# A helical minibinder against the amidotransferase domain of GMP synthase

The target is the type-1 glutamine amidotransferase domain of the glutamine-hydrolyzing GMP synthase from Aquifex aeolicus. The binding site spans an arginine-rich helix, strands bearing aromatic side chains, and the neighbouring loops. The binder has 64 residues and meets this surface with two helices. All structures and binding effects described here are computed rather than measured.

Target sequence: PILVVNFGSQYVQLIARRVRELGVYSEIVHWDTPVEEIKKKNPYGIIFSGGPASVYAEGAPLPDKRIYELGVPILGICYGLQVITHQLGGKVVRSEKQEYGRARLRIIKEDVIFEGIPKESDVWMSHADKVVELPEGFEVLAVSENSPYAVIANREKKIYGFQFHPEVTHTVFGKEMLANFIYGVCKAEKN

Starting binder sequence: LKMNAEQLWKFLTLVDMIGFLADEFAMAIKTGYLTDEQFEQFVKFLKEDVQDLIDFLYKVRREN

In the starting model, binder helix 1 runs from the target's Arg17 and Leu14, past Tyr11, to Trp124 and Tyr100. Helix 2 lies against the target's Arg102, Trp124 and His170. Each trial mutates the best design so far, called the reference, and is compared with it.

## Helix 1 along the aromatic surface

In trial 1, the binder undergoes D23S, and its complex with the target is predicted to form less readily. Binder Asp23 rests against target Tyr11 and hydrogen bonds to it. Serine keeps both interactions and adds a hydrogen bond to target Gln10. Elsewhere, binder Met17 gains contact with target His170, and binder Asp16 loses contact with Tyr11. A neutral hydroxyl may be a poorer partner for the tyrosine than a carboxylate, which is a strong hydrogen bond acceptor.

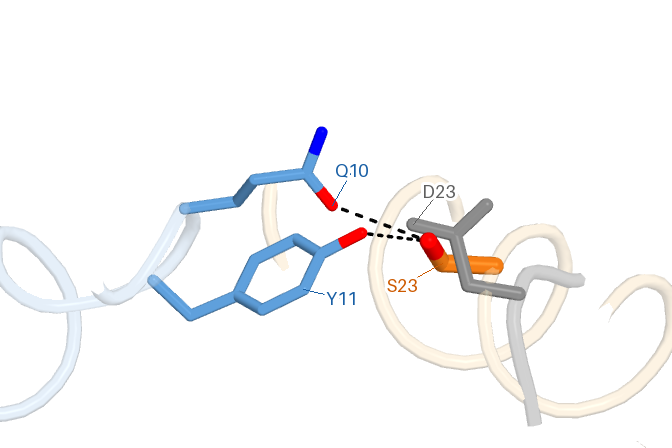
D23S beside target Gln10 and Tyr11, with the old side chain in gray, the new one in orange and target residues in blue. Dashes in these pictures mark polar contacts in a single prediction; the text goes by what most predictions agree on, which may be fewer bonds.

In trial 2, M27L in helix 1 is expected to disfavor binding. Both side chains lie against target Tyr100, and the only contact lost is a distant one, between binder Trp9 and target Arg17. The local contacts do not explain the result, although flexible methionine may fit the ring better than branched leucine.

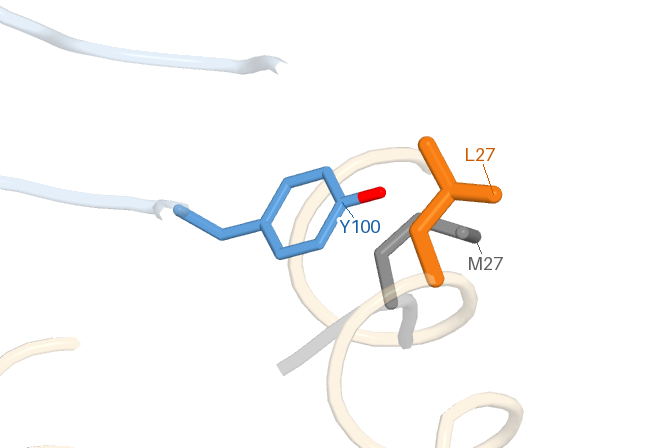
M27L beside target Tyr100.

Carrying E24M, the modelled complex of trial 3 appears less stable than the reference. Binder Glu24 hydrogen bonds to target Trp124 and Ser126 while lying against the tryptophan. Methionine keeps only a contact with Ser126, which suggests that this spot needs a side chain able to pair with the indole NH and the serine hydroxyl.

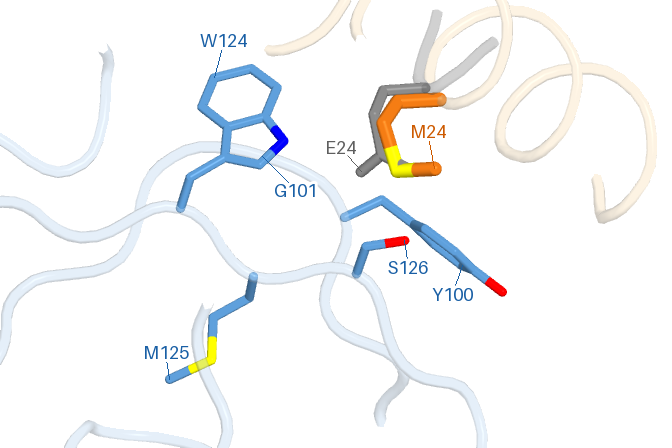
E24M with target Tyr100, Trp124 and Ser126.

With D23N in trial 4, the complex is predicted to form less readily. Asparagine hydrogen bonds to target Gln10 and Tyr11, but neither it nor binder Asp16 now sits against the tyrosine. Since asparagine is nearly the shape of aspartate, and serine also falls short, the negative charge probably matters here. The starting design remains the reference.

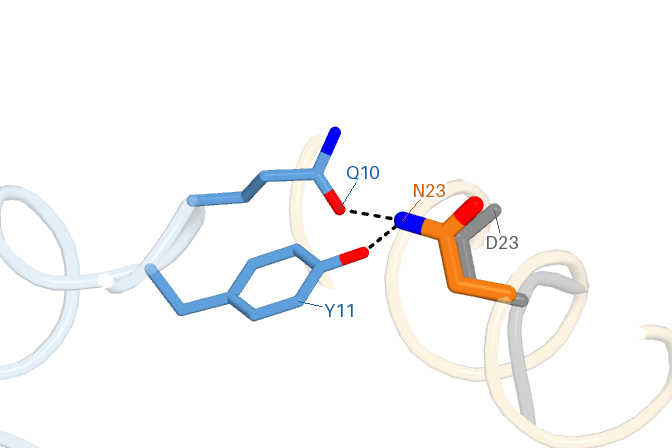
D23N beside target Gln10 and Tyr11.

## The target's arginines and their surroundings

In trial 5, T13D/L21M in helix 1 is predicted to favor binding. Binder Thr13 touches target Leu14, whereas Asp13 lies along target Arg17 and forms salt bridges with Arg17 and Arg18, despite the like charge of target Glu21 nearby. Binder Met21 keeps the leucine's contact with target Trp124 and also reaches His170. In the binder's loop, Tyr33 gains a contact with target Lys97 and a hydrogen bond to the Gln98 backbone. Charge pairing and wider packing could both contribute, and the trial does not separate them. Both mutations enter the reference.

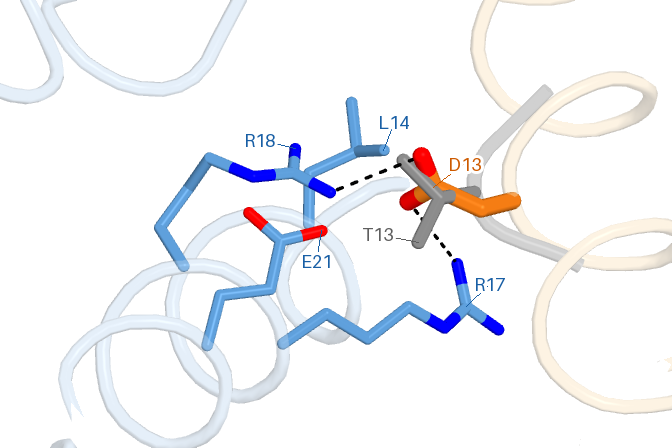
T13D among target Leu14, Arg17, Arg18 and Glu21.

Carrying L12Y, the computed complex of trial 6 appears about as stable as the reference. Leucine and tyrosine alike only graze target Arg17 from this helix 1 position, so the larger ring seems to have little to engage. Leu12 stays in the binder.

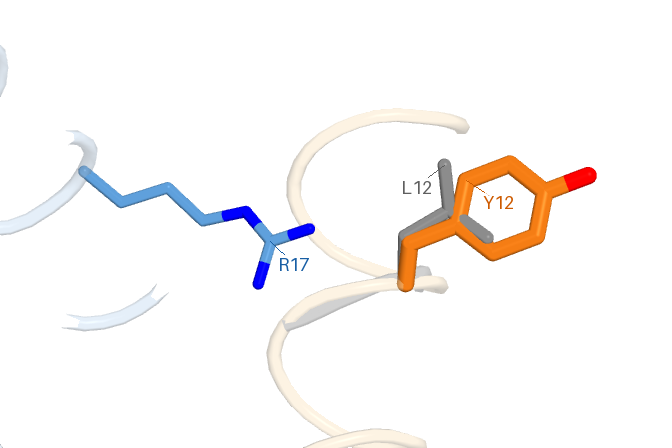
L12Y near target Arg17.

When the binder undergoes Q41E in trial 7, the complex is expected to form more readily. In the current reference, Gln41 on binder helix 2 makes only glancing contact with target Arg102. Glutamate settles against that arginine and forms a salt bridge. The two side chains are similar in size, so the added charge is the likely source of the gain. Q41E is carried forward.

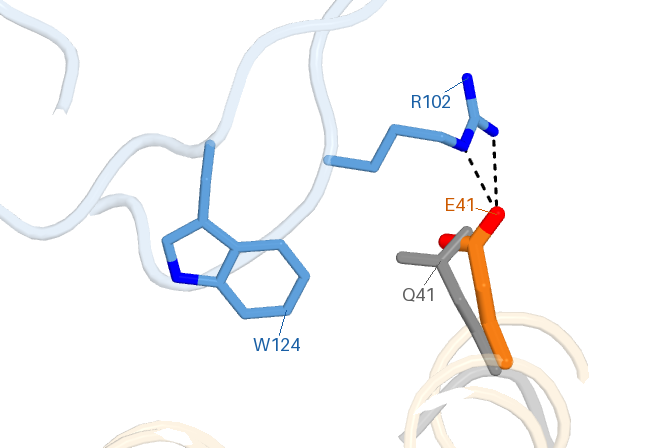
Q41E with target Arg102 and Trp124.

In trial 8, W9E, early in helix 1, has a roughly neutral influence on predicted binding. Binder Trp9 lies against target Arg17 and Arg20, while glutamate stays against Arg17 and forms salt bridges with both. Arginine pairs well with aromatic rings as well as carboxylates, and one interaction appears to replace the other at little net cost. The reference keeps Trp9.

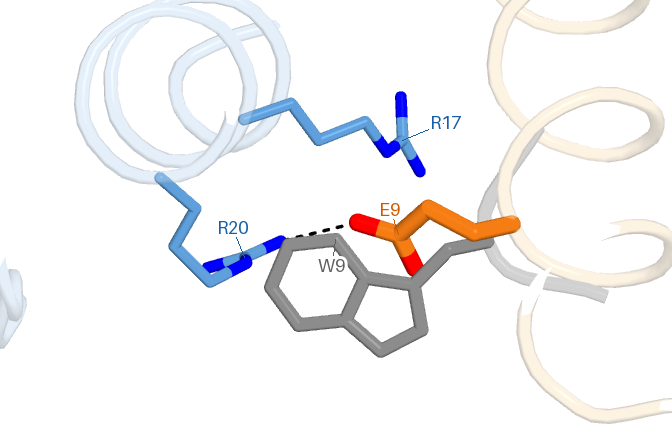
W9E beside target Arg17 and Arg20.

With F45R, the modelled complex of trial 9 appears less stable than the reference. Phe45, on binder helix 2, fits against target Arg102, Trp124 and His170. Arginine preserves the latter two contacts but gives up the packing with Arg102 and puts a positive charge close to it. Repulsion and the loss of the ring plausibly both count against the mutation, which is dropped.

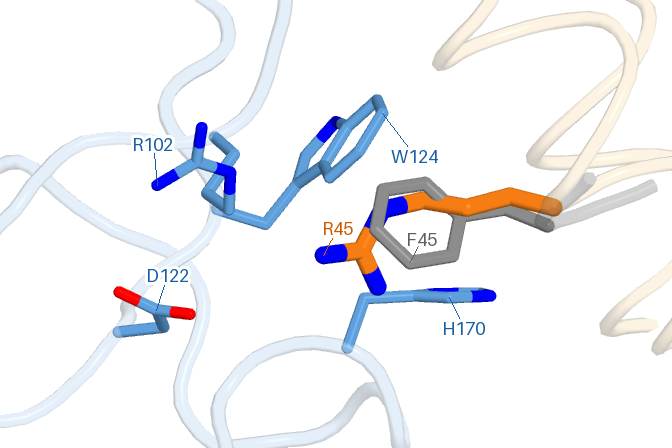
F45R among target Arg102, Asp122, Trp124 and His170.

In trial 10, the binder undergoes E41D/D49L, and the complex is predicted to form about as readily as before. The shorter Asp41 retains the salt bridge to target Arg102 without the packing, and binder Glu37 now pairs with that arginine too. Further along helix 2, Leu49 touches target His170 but loses the aspartate's hydrogen bond to it. Some binder contacts with target Tyr11 and Tyr100 also lapse. Gains and losses may cancel, and neither mutation is kept.

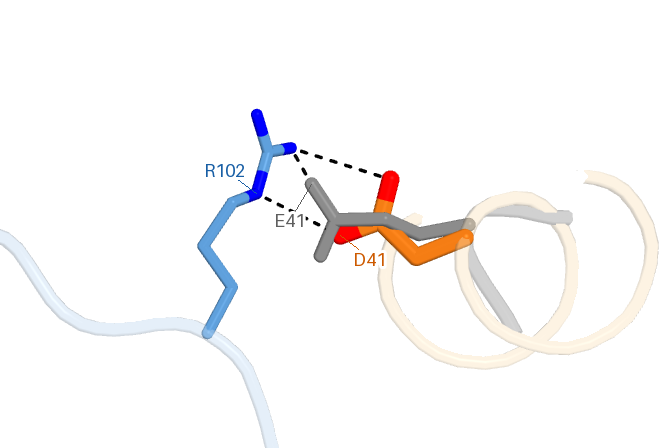
E41D beside target Arg102.

## Around the target's Tyr11 and Tyr100

In trial 11, E24L/T31F in helix 1 is predicted to disfavor binding strongly. Binder Leu24 touches target Tyr100, Trp124 and Ser126 but cannot make the glutamate's hydrogen bonds. Binder Phe31 keeps the threonine's contact with Tyr100 and adds target Gln98, while binder Asp13 and Asp16 lose packing further back along the helix. The missing hydrogen bonds echo E24M, although the bulky phenylalanine may share responsibility for so large a loss. The pair is discarded.

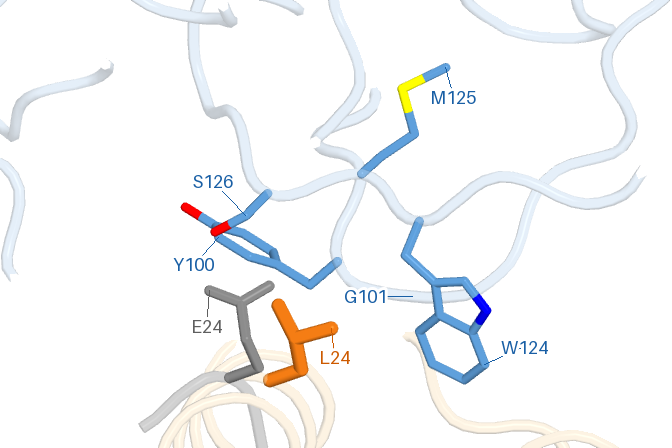
E24L with target Tyr100, Trp124 and Ser126.

Carrying G19F/D23H, the computed complex of trial 12 appears less stable than the reference. Before mutation, target Tyr11 hydrogen bonds to the backbone of binder Gly19 and Phe20 and to binder Asp23. All these bonds disappear, leaving Phe19 just brushing Tyr11, and His23 only marginally in touch with it and target Gln10. The larger side chains probably deny the tyrosine its close approach to helix 1, though their separate effects are unknown. Neither is retained.

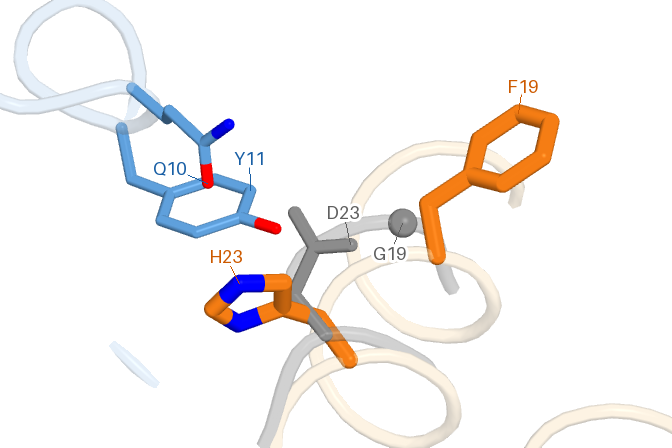
G19F/D23H beside target Gln10 and Tyr11.

With F42H in trial 13, the complex is expected to form more readily. Phe42, on binder helix 2, contacts target Tyr100 and Trp124. Histidine stays against Trp124 and exchanges the Tyr100 packing for a hydrogen bond to that residue's backbone. A flat ring with polar nitrogens seems to suit this spot, where an aromatic surface adjoins the main chain of a strand. The gain comes even though binder Phe20 loses its backbone hydrogen bond to target Tyr11, and F42H joins the reference.

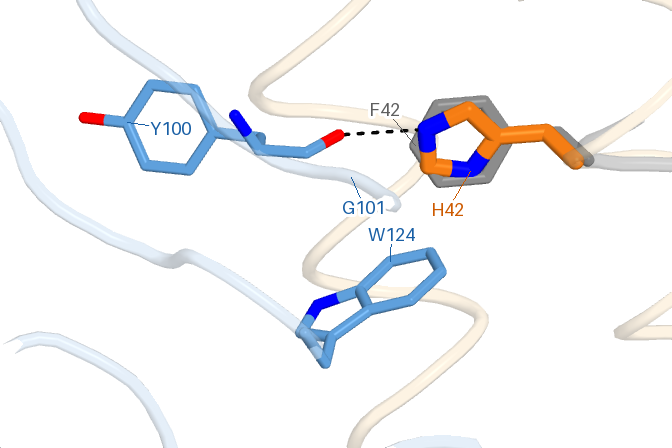
F42H with target Tyr100, Gly101 and Trp124.

## Acidic positions on both helices

In trial 14, E41S/D49E in helix 2 is predicted to disfavor binding. Binder Ser41 loses the salt bridge to target Arg102 and finds no lasting partner. Binder Glu49 hydrogen bonds to target Thr169 as well as His170, but no longer packs with the histidine. Binder Tyr33 shifts its hydrogen bond from the backbone of target Gln98 to that of Glu96, and binder Met17 parts from target Thr169. Given trial 7, the lost charge at position 41 is the likeliest cause, though it is not isolated here. The reference is unchanged.

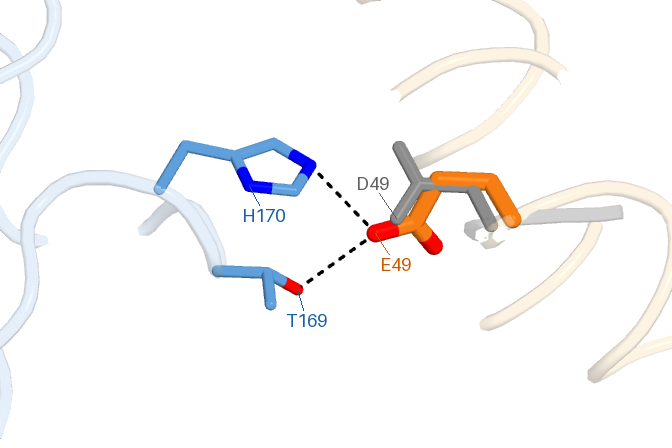
D49E beside target Thr169 and His170.

Carrying E37L, the modelled complex of trial 15 appears about as stable as the reference. Neither side chain holds a persistent contact with the target from this helix 2 position. The salt bridge that binder Glu37 makes in trial 10 is absent from the reference, so there is presumably little to lose. The mutation is not adopted.

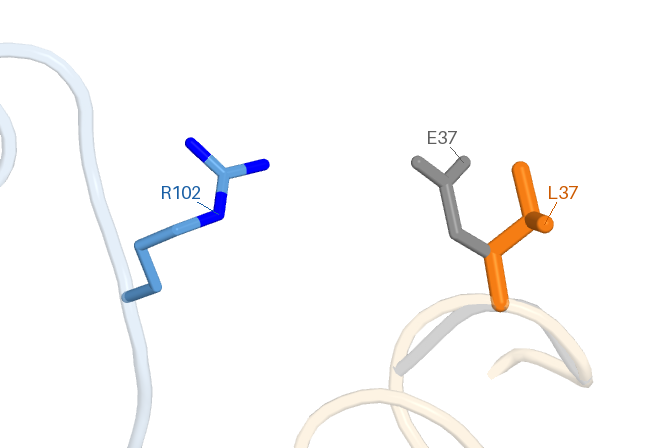
E37L with target Arg102.

When the binder undergoes W9D/E24F in trial 16, the complex is predicted to form less readily. Binder Trp9, here lying against target Arg17 and Glu21, gives way to an aspartate that forms salt bridges with Arg17 and Arg20. Binder Phe24 touches target Tyr100, Ser126 and His165 but forfeits the hydrogen bonds to Trp124 and Ser126, while binder Phe20 gains contact with target Leu14. Because W9E is neutral and E24M unfavorable, position 24 is the more probable cause. Neither mutation is kept.

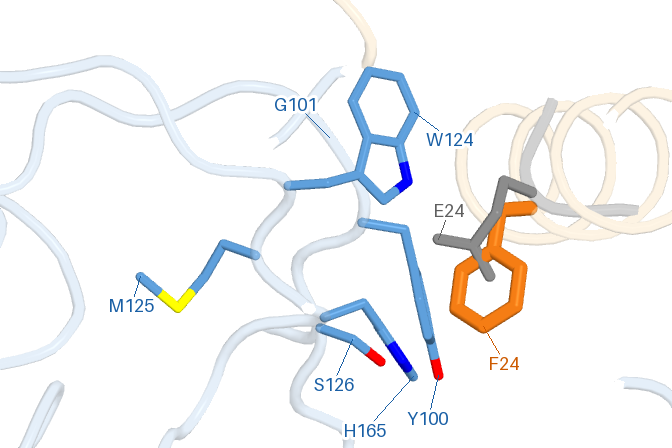
E24F among target Tyr100, Trp124, Ser126 and His165.

## The interface as a whole

The best design carries T13D/L21M/Q41E/F42H. Its predicted binding is far better than that of the starting design, and its interface is modelled with confidence.

Final binder sequence: LKMNAEQLWKFLDLVDMIGFMADEFAMAIKTGYLTDEQFEEHVKFLKEDVQDLIDFLYKVRREN

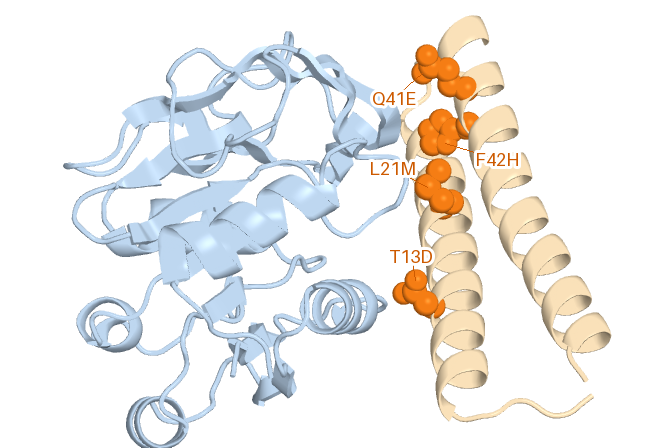
The whole complex, with the target in pale blue, the binder in pale orange and the side chains of T13D/L21M/Q41E/F42H as orange spheres.

The predictions favor a binder that meets the target's arginines with well-placed acids. Glutamate at position 41, facing Arg102, is the clearest case, and aspartate at 13, facing Arg17 and Arg18, is favored together with methionine at 21. Binder Asp16 also pairs with Arg17, while binder Met17 and Phe20 cover the nonpolar surface around target Val168, although these three are never varied. Around target Trp124 and Tyr100, the preferred binder residues are glutamate at 24 and histidine at 42 for hydrogen bonding, and methionine at 27 and phenylalanine at 45 for packing. Target Tyr11 is best served by aspartate at 23, probably helped by the room that glycine leaves at 19.

Binder positions 9, 12 and 37 tolerate the mutations tried but gain nothing from them. The predictions argue against replacing the carboxylate at 23 with a neutral group, putting a hydrophobic side chain at 24, crowding target Tyr11, or placing a positive charge beside target Arg102.